# Editing a minibinder against a Clostridium perfringens head-tail connector protein

A tyrosine stands out on one helix of the target, the head-tail connector protein of Clostridium perfringens. Both helices of a 68-residue minibinder gather hydrophobic side chains around it.

Target sequence: MKDLNIEFVKQYLKVDFPDDDLLIDTIIKGTKSYIISYTGLKKDEVDKIEELKFAALLLIEQMYSNRSALVETDKINFALTTILDMHARNNL

Starting binder: SLSELKKQRKLLKDIIRNAKRILRKKEASKDKDSEDGKYAIVFARQFIAQHKRQLGQVEAAIEEEENN

That tyrosine is target Tyr34. The binder meets it with Ala19 and Ile22 from helix 1 and with Phe43 and Phe47 from helix 2. Further along, the interface turns more polar, with hydrogen bonds to target Gln62, Asn66 and Asn77.

Nothing here is measured: structures and outcomes alike are computer predictions. Each design is built on, and compared with, the best one so far, called the template.

## Design 1: Phe43→Ile and Arg53→Met

For this binder, Phe43→Ile with Arg53→Met is predicted to hinder binding severely. On helix 2 of the template, Phe43 lies against target Gly30, Thr31, Tyr34, Leu59 and Met63, while Arg53 hydrogen-bonds to target Asn66. The variant has no reliable placement on the target. Losing a broad ring, a hydrogen-bond donor or both could be responsible, and neither edit is kept.

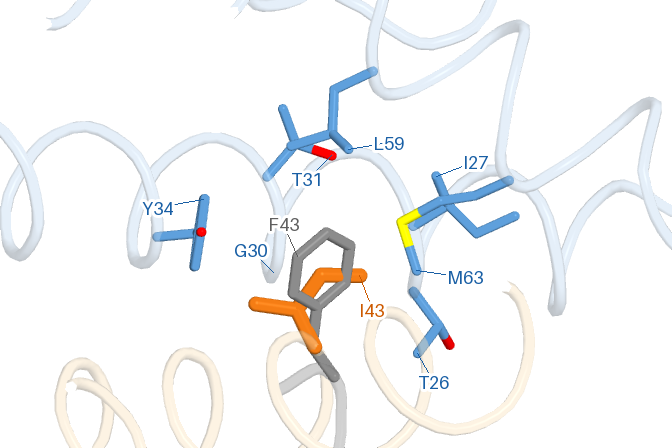
Binder Phe43→Ile, with the old side chain gray, the new one orange and target residues, including Tyr34, Leu59 and Met63, blue. Each close-up shows one of several predicted models, with close polar atoms joined by dashes; a bond that most other predictions lack is treated as absent in the text.

## Design 2: Phe47→Tyr and Gln50→Leu

When it comes to Phe47→Tyr and Gln50→Leu, predicted binding gets better. On helix 2, Tyr47 keeps the old ring's contacts with target Tyr34, Leu59 and Met63. Leu50 replaces hydrogen bonds to the target's Gln62 backbone and Asn66 with packing against the same residues. Exposed hydrogen bonds compete with water, so this may be a profitable trade, though either edit could supply the gain. Both enter the template.

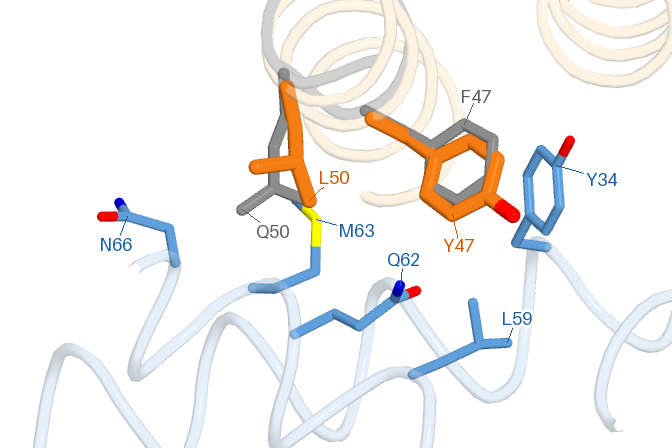
Binder Phe47→Tyr and Gln50→Leu beside target Tyr34, Leu59, Gln62, Met63 and Asn66.

## Design 3: Ile22→Leu

The binder is changed by Ile22→Leu, and what follows is enhanced binding in the model. Both side chains reach from helix 1 to target Tyr34 and Tyr38, and binder Leu11 loses touch with target Thr81, so the contacts do not explain the gain. Leucine branches further from the backbone and may suit the helix better. The edit is carried forward.

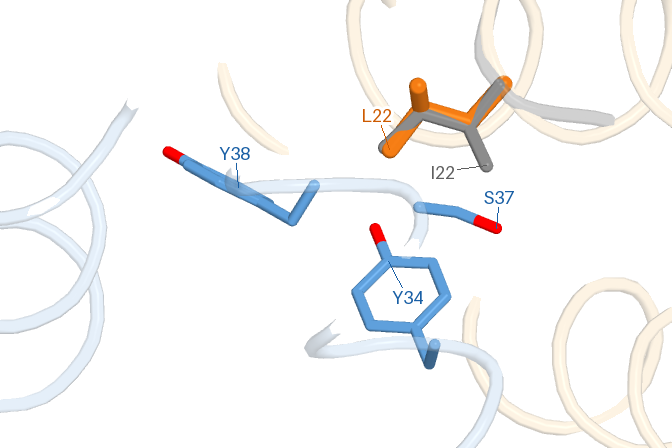
Binder Ile22→Leu with target Tyr34, Ser37 and Tyr38.

## Design 4: Gln8→Leu and Tyr39→Asp

The binder is altered by Gln8→Leu and Tyr39→Asp, and its predicted grip loosens greatly. Gln8, on helix 1, hydrogen-bonds to the backbone of target Leu70 and touches target Asp74. Tyr39, on helix 2, rests on target Thr26 and Lys29. Leucine cannot make that bond and aspartate offers little packing surface, but no trustworthy complex emerges to test either explanation. The template stays.

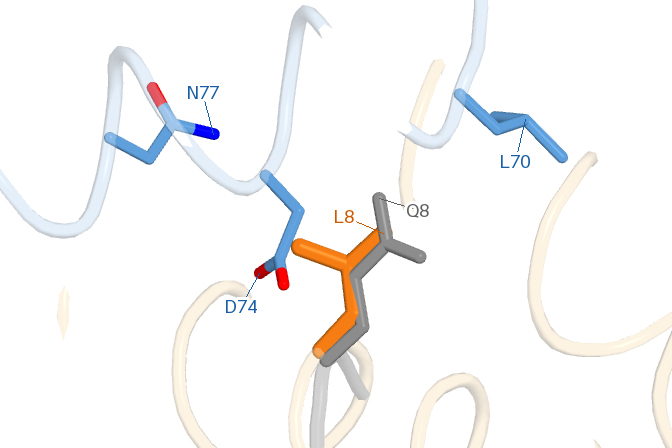
Binder Gln8→Leu, laid onto the earlier design's pose, near target Leu70, Asp74 and Asn77.

## Design 5: Tyr39→Phe and His51→Phe

With Tyr39→Phe and His51→Phe, computed binding deteriorates sharply relative to the template, and the binder's position becomes uncertain. Phe39 retains a ring that could still meet target Thr26 and Lys29, whereas Phe51, also on helix 2, cannot reproduce histidine's hydrogen bond to target Asn77. A bulky nonpolar group in polar surroundings is the likelier problem, though it is not tested alone. Both edits are dropped.

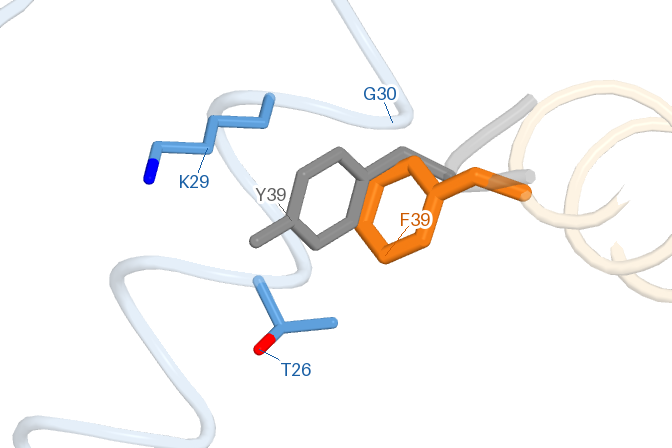
Binder Tyr39→Phe with target Thr26, Lys29 and Gly30.

## Design 6: Tyr39→Gln and Leu50→Met

For this binder, Tyr39→Gln with Leu50→Met is predicted to be roughly binding-neutral. Gln39 gives up target Thr26 and only grazes Lys29. Met50 extends leucine's contact with target Gln62 to Met63 and Asn66, and binder Phe43 picks up target Ile27. The losses and gains may cancel, or each may matter little. The template is unchanged.

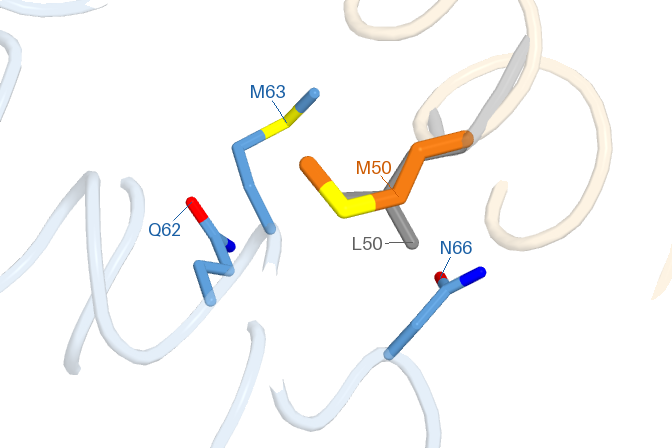
Binder Leu50→Met beside target Gln62, Met63 and Asn66.

## Design 7: Gln8→Glu and Tyr47→His

When it comes to Gln8→Glu and Tyr47→His, predicted binding gets much worse, with no dependable bound arrangement. Glu8 would put a negative charge near target Asp74 and lose the donor for the target's Leu70 backbone. His47 would offer a smaller, more polar ring to target Tyr34, Leu59 and Met63. Either could be costly, and neither is kept.

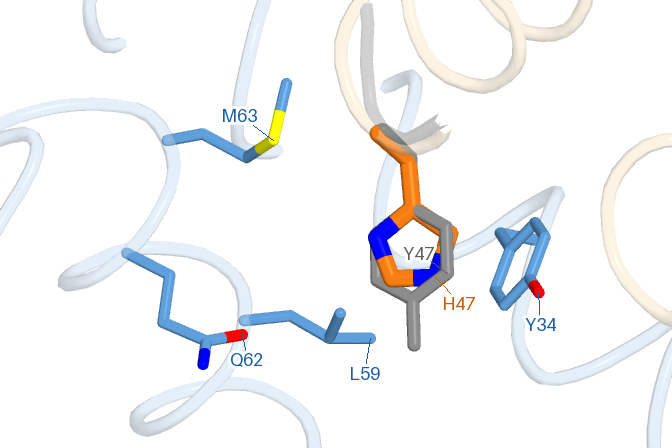
Binder Tyr47→His with target Tyr34, Leu59, Gln62 and Met63.

## Design 8: Glu4→Arg and Ala40→Leu

The binder is changed by Glu4→Arg and Ala40→Leu, and a large enhancement of modelled binding follows. Early in helix 1, Glu4 has no lasting partner, while Arg4 brushes target Leu70, Val71 and Asp74. On helix 2, Ala40 scarcely reaches target Ser33, while Leu40 settles against both Ser33 and Tyr34. Leucine plausibly fills spare room, and the charge reversal may suit the acidic Asp74. Their shares cannot be separated, and both join the template.

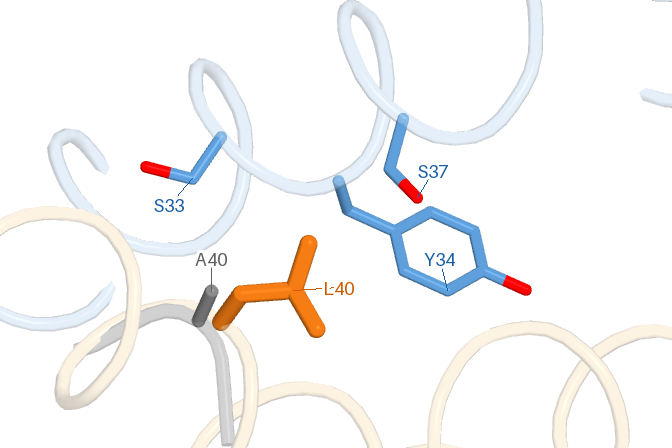
Binder Ala40→Leu beside target Ser33, Tyr34 and Ser37.

## Design 9: Arg21→Ile and Tyr39→Phe

Altered by Arg21→Ile and Tyr39→Phe, the binder keeps its predicted grip about as it was. Ile21, on helix 1, reaches target Leu92, where arginine has no stable contact. Phe39 preserves the packing with target Thr26 and Lys29, which suggests the hydroxyl is dispensable and points further toward His51→Phe in design 5. The template stands.

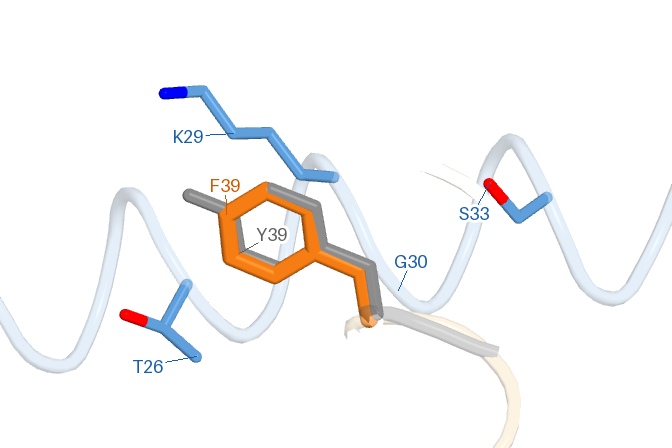
Binder Tyr39→Phe with target Thr26, Lys29, Gly30 and Ser33.

## Design 10: Arg4→Ala, Asp36→Asn and Gln54→Lys

With Arg4→Ala, Asp36→Asn and Gln54→Lys, computed binding persists essentially unchanged. Ala4 loses arginine's light contacts. On helix 2, residue 36 bonds to target Ser33 through its own backbone, so that link survives. Lys54 stays against target Thr73 but trades a hydrogen bond with target Asn77 for one with the Ser68 backbone. Arg4 seems inessential, unless the other edits compensate. None is carried forward.

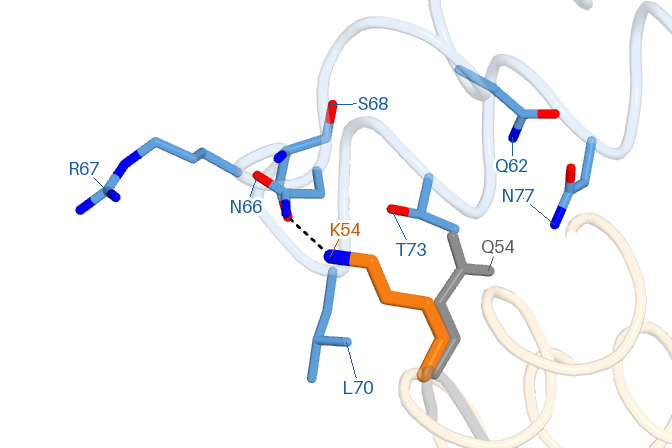
Binder Gln54→Lys among target residues including Ser68, Thr73 and Asn77.

## Design 11: Gln8→Asn

For this binder, Gln8→Asn is about binding-neutral in the prediction. The shorter amide still touches target Asp74 but no longer bonds to the target's Leu70 backbone. That bond therefore looks dispensable, and its loss alone is unlikely to explain designs 4 and 7. The template keeps Gln8.

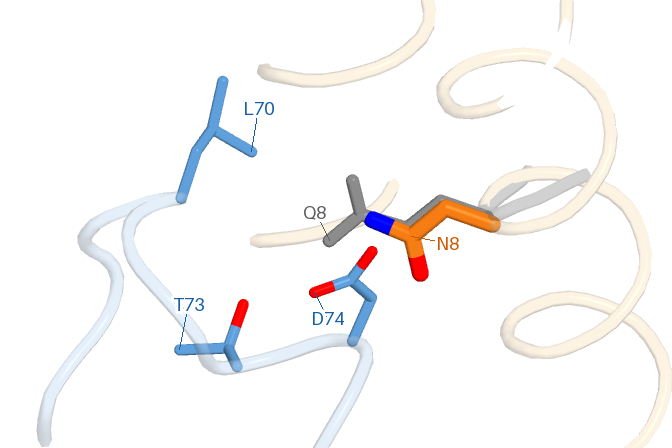
Binder Gln8→Asn near target Leu70, Thr73 and Asp74.

## Design 12: Arg21→Leu

When it comes to Arg21→Leu, predicted binding stays about where it was. Neither side chain holds a contact with the target, which is probably why swapping a charge for a hydrocarbon matters so little. Binder Ala19 gains a contact with target Tyr34, without evident benefit. The edit is left behind.

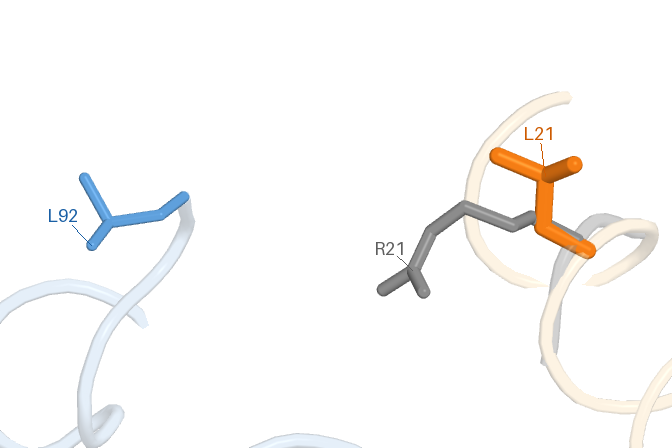
Binder Arg21→Leu and target Leu92.

## Design 13: Leu5→Tyr and Tyr39→Asn

The binder is changed by Leu5→Tyr and Tyr39→Asn, with no net effect expected on binding. On helix 1, Leu5 has no regular partner and Tyr5 merely skims target Leu70. Asn39 keeps target Lys29 but loses Thr26. As with glutamine, the binder seems to manage without a ring at 39. The template remains.

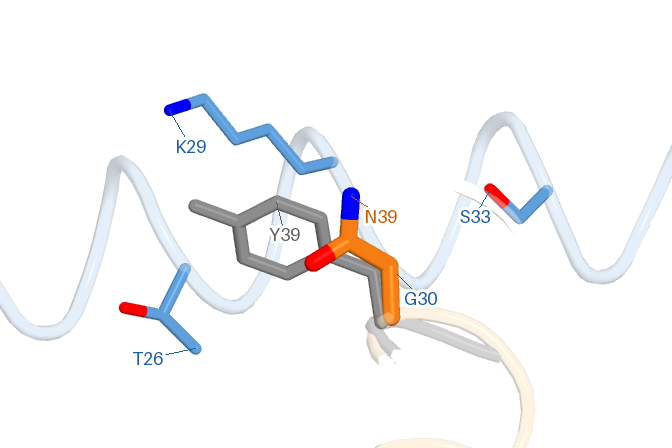
Binder Tyr39→Asn with target Thr26, Lys29, Gly30 and Ser33.

## Design 14: Gln8→Ser and His51→Ser

Altered by Gln8→Ser and His51→Ser, the binder has much the same modelled grip. Ser8 keeps target Asp74 but not the Leu70 bond, and Ser51 loses the bond to target Asn77. A new hydrogen bond from binder Gln54 to target Gln62 may compensate. Since serine is tolerated at 51, any trouble with phenylalanine there more likely reflects bulk or hydrophobicity than a missing bond. Neither edit is adopted.

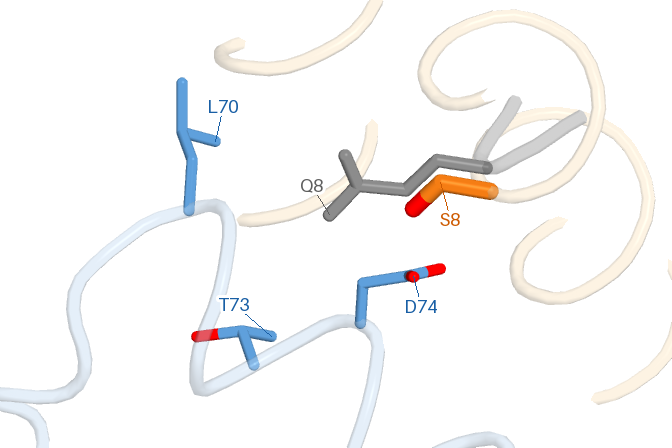
Binder Gln8→Ser near target Leu70, Thr73 and Asp74.

## Design 15: Arg4→Tyr, Tyr47→Met and Gln57→Met

With Arg4→Tyr, Tyr47→Met and Gln57→Met, predicted binding deteriorates greatly. Tyr4 gains a hydrogen bond to target Asp74, Met47 still meets target Tyr34, Leu59 and Met63, and Met57, on helix 2, touches target Leu70 more lightly than glutamine does. These contacts do not account for so large a drop. Losing the ring at 47 is a plausible but unproven cause. The template stays.

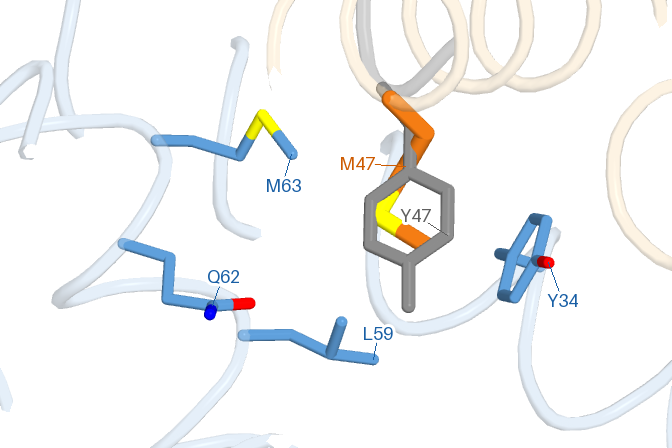
Binder Tyr47→Met with target Tyr34, Leu59, Gln62 and Met63.

## Design 16: Arg4→Glu, Leu40→Phe and Ala44→Met

For this binder, Arg4→Glu, Leu40→Phe and Ala44→Met together hinder predicted binding. Glu4 loses arginine's faint contacts. Phe40 adds target Ser37 to leucine's partners, and Met44, a turn along helix 2, presses on target Tyr34, which alanine hardly reaches. Meanwhile binder Leu22 loses both of those target residues, so the larger groups may be crowding it out. The negative charge at 4 could also contribute. All are discarded.

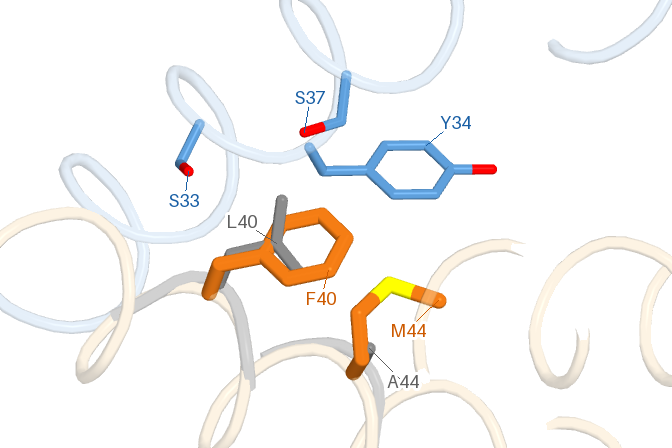
Binder Leu40→Phe and Ala44→Met beside target Ser33, Tyr34 and Ser37.

## Design 17: Leu12→Ile, Asp14→Arg and Asn18→Val

When it comes to Leu12→Ile, Asp14→Arg and Asn18→Val, all on helix 1, predicted binding gets better. Residue 12 only grazes target Asn77 either way. Arg14 forms a salt bridge with target Asp85, where Asp14 has no steady partner, and Val18 turns a glancing touch on target Tyr38 into fuller packing. Charge pairing and nonpolar contact may both help, even as binder His51 loses its bond to target Asn77. All three edits are kept.

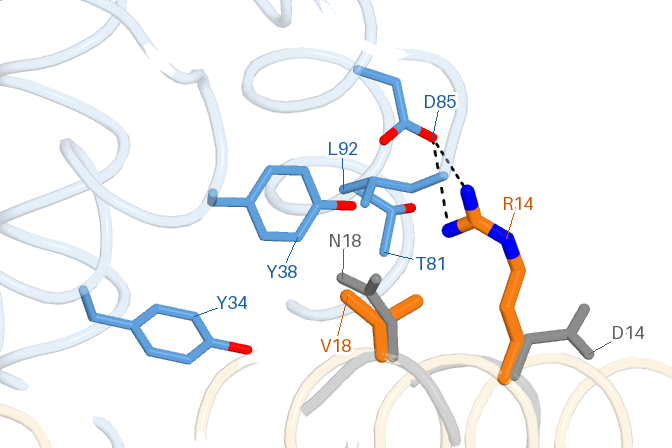
Binder Asn18→Val and Asp14→Arg with target residues including Tyr38 and Asp85.

## The resulting binder

Design 17 is the best overall, with a confidently modelled interface and far better predicted binding than the start. It carries Glu4→Arg, Leu12→Ile, Asp14→Arg, Asn18→Val, Ile22→Leu, Ala40→Leu, Phe47→Tyr and Gln50→Leu.

Final binder: SLSRLKKQRKLIKRIIRVAKRLLRKKEASKDKDSEDGKYLIVFARQYIALHKRQLGQVEAAIEEEENN

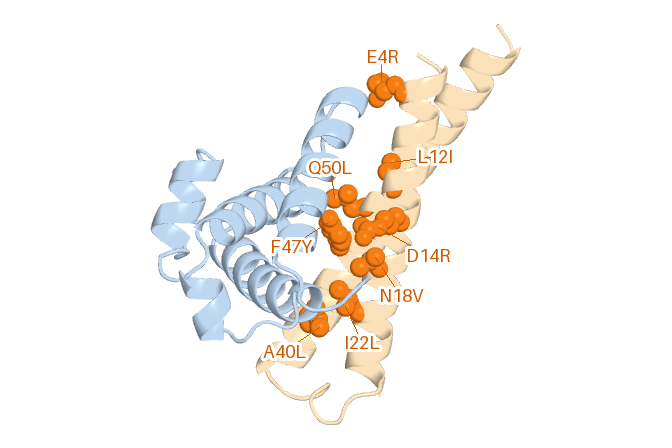
The whole final complex, with the target pale blue, the binder pale orange and side chains that differ from the start as orange spheres.

## What this target wants from a binder

The predictions favor a hydrophobic core around target Tyr34. Binder Phe43 and Tyr47 supply large rings that also cover target Leu59 and Met63, Leu22 and Leu40 add medium aliphatic groups, and Val18 extends the patch over target Tyr38. Nearby, binder Leu50 lies against target Gln62, while Leu11 and Ile15, never edited, cover target Asn77 and Thr81. Among the gains, only that of Leu22 is isolated by a single edit.

Around the core, the favored designs answer acidic residues with positive charge: binder Arg14 pairs with target Asp85, and Arg4, apparently less essential, with target Asp74. Binder Arg53 and Gln54 provide hydrogen bonds to target Asn66 and Asn77. Binder positions 21 and 39 accept several substitutions, and 8 and 51 tolerate smaller polar residues.

The predictions disfavor designs that replace the large rings at binder positions 43 or 47, enlarge 40 and 44 together beyond leucine and alanine, or carry phenylalanine at 51, leucine or glutamate at 8, or aspartate at 39. Each warning comes from combined edits, so the blame is provisional. Added contacts alone often leave predicted binding unchanged, and a side chain's size and charge appear to matter more than how much of the target it touches.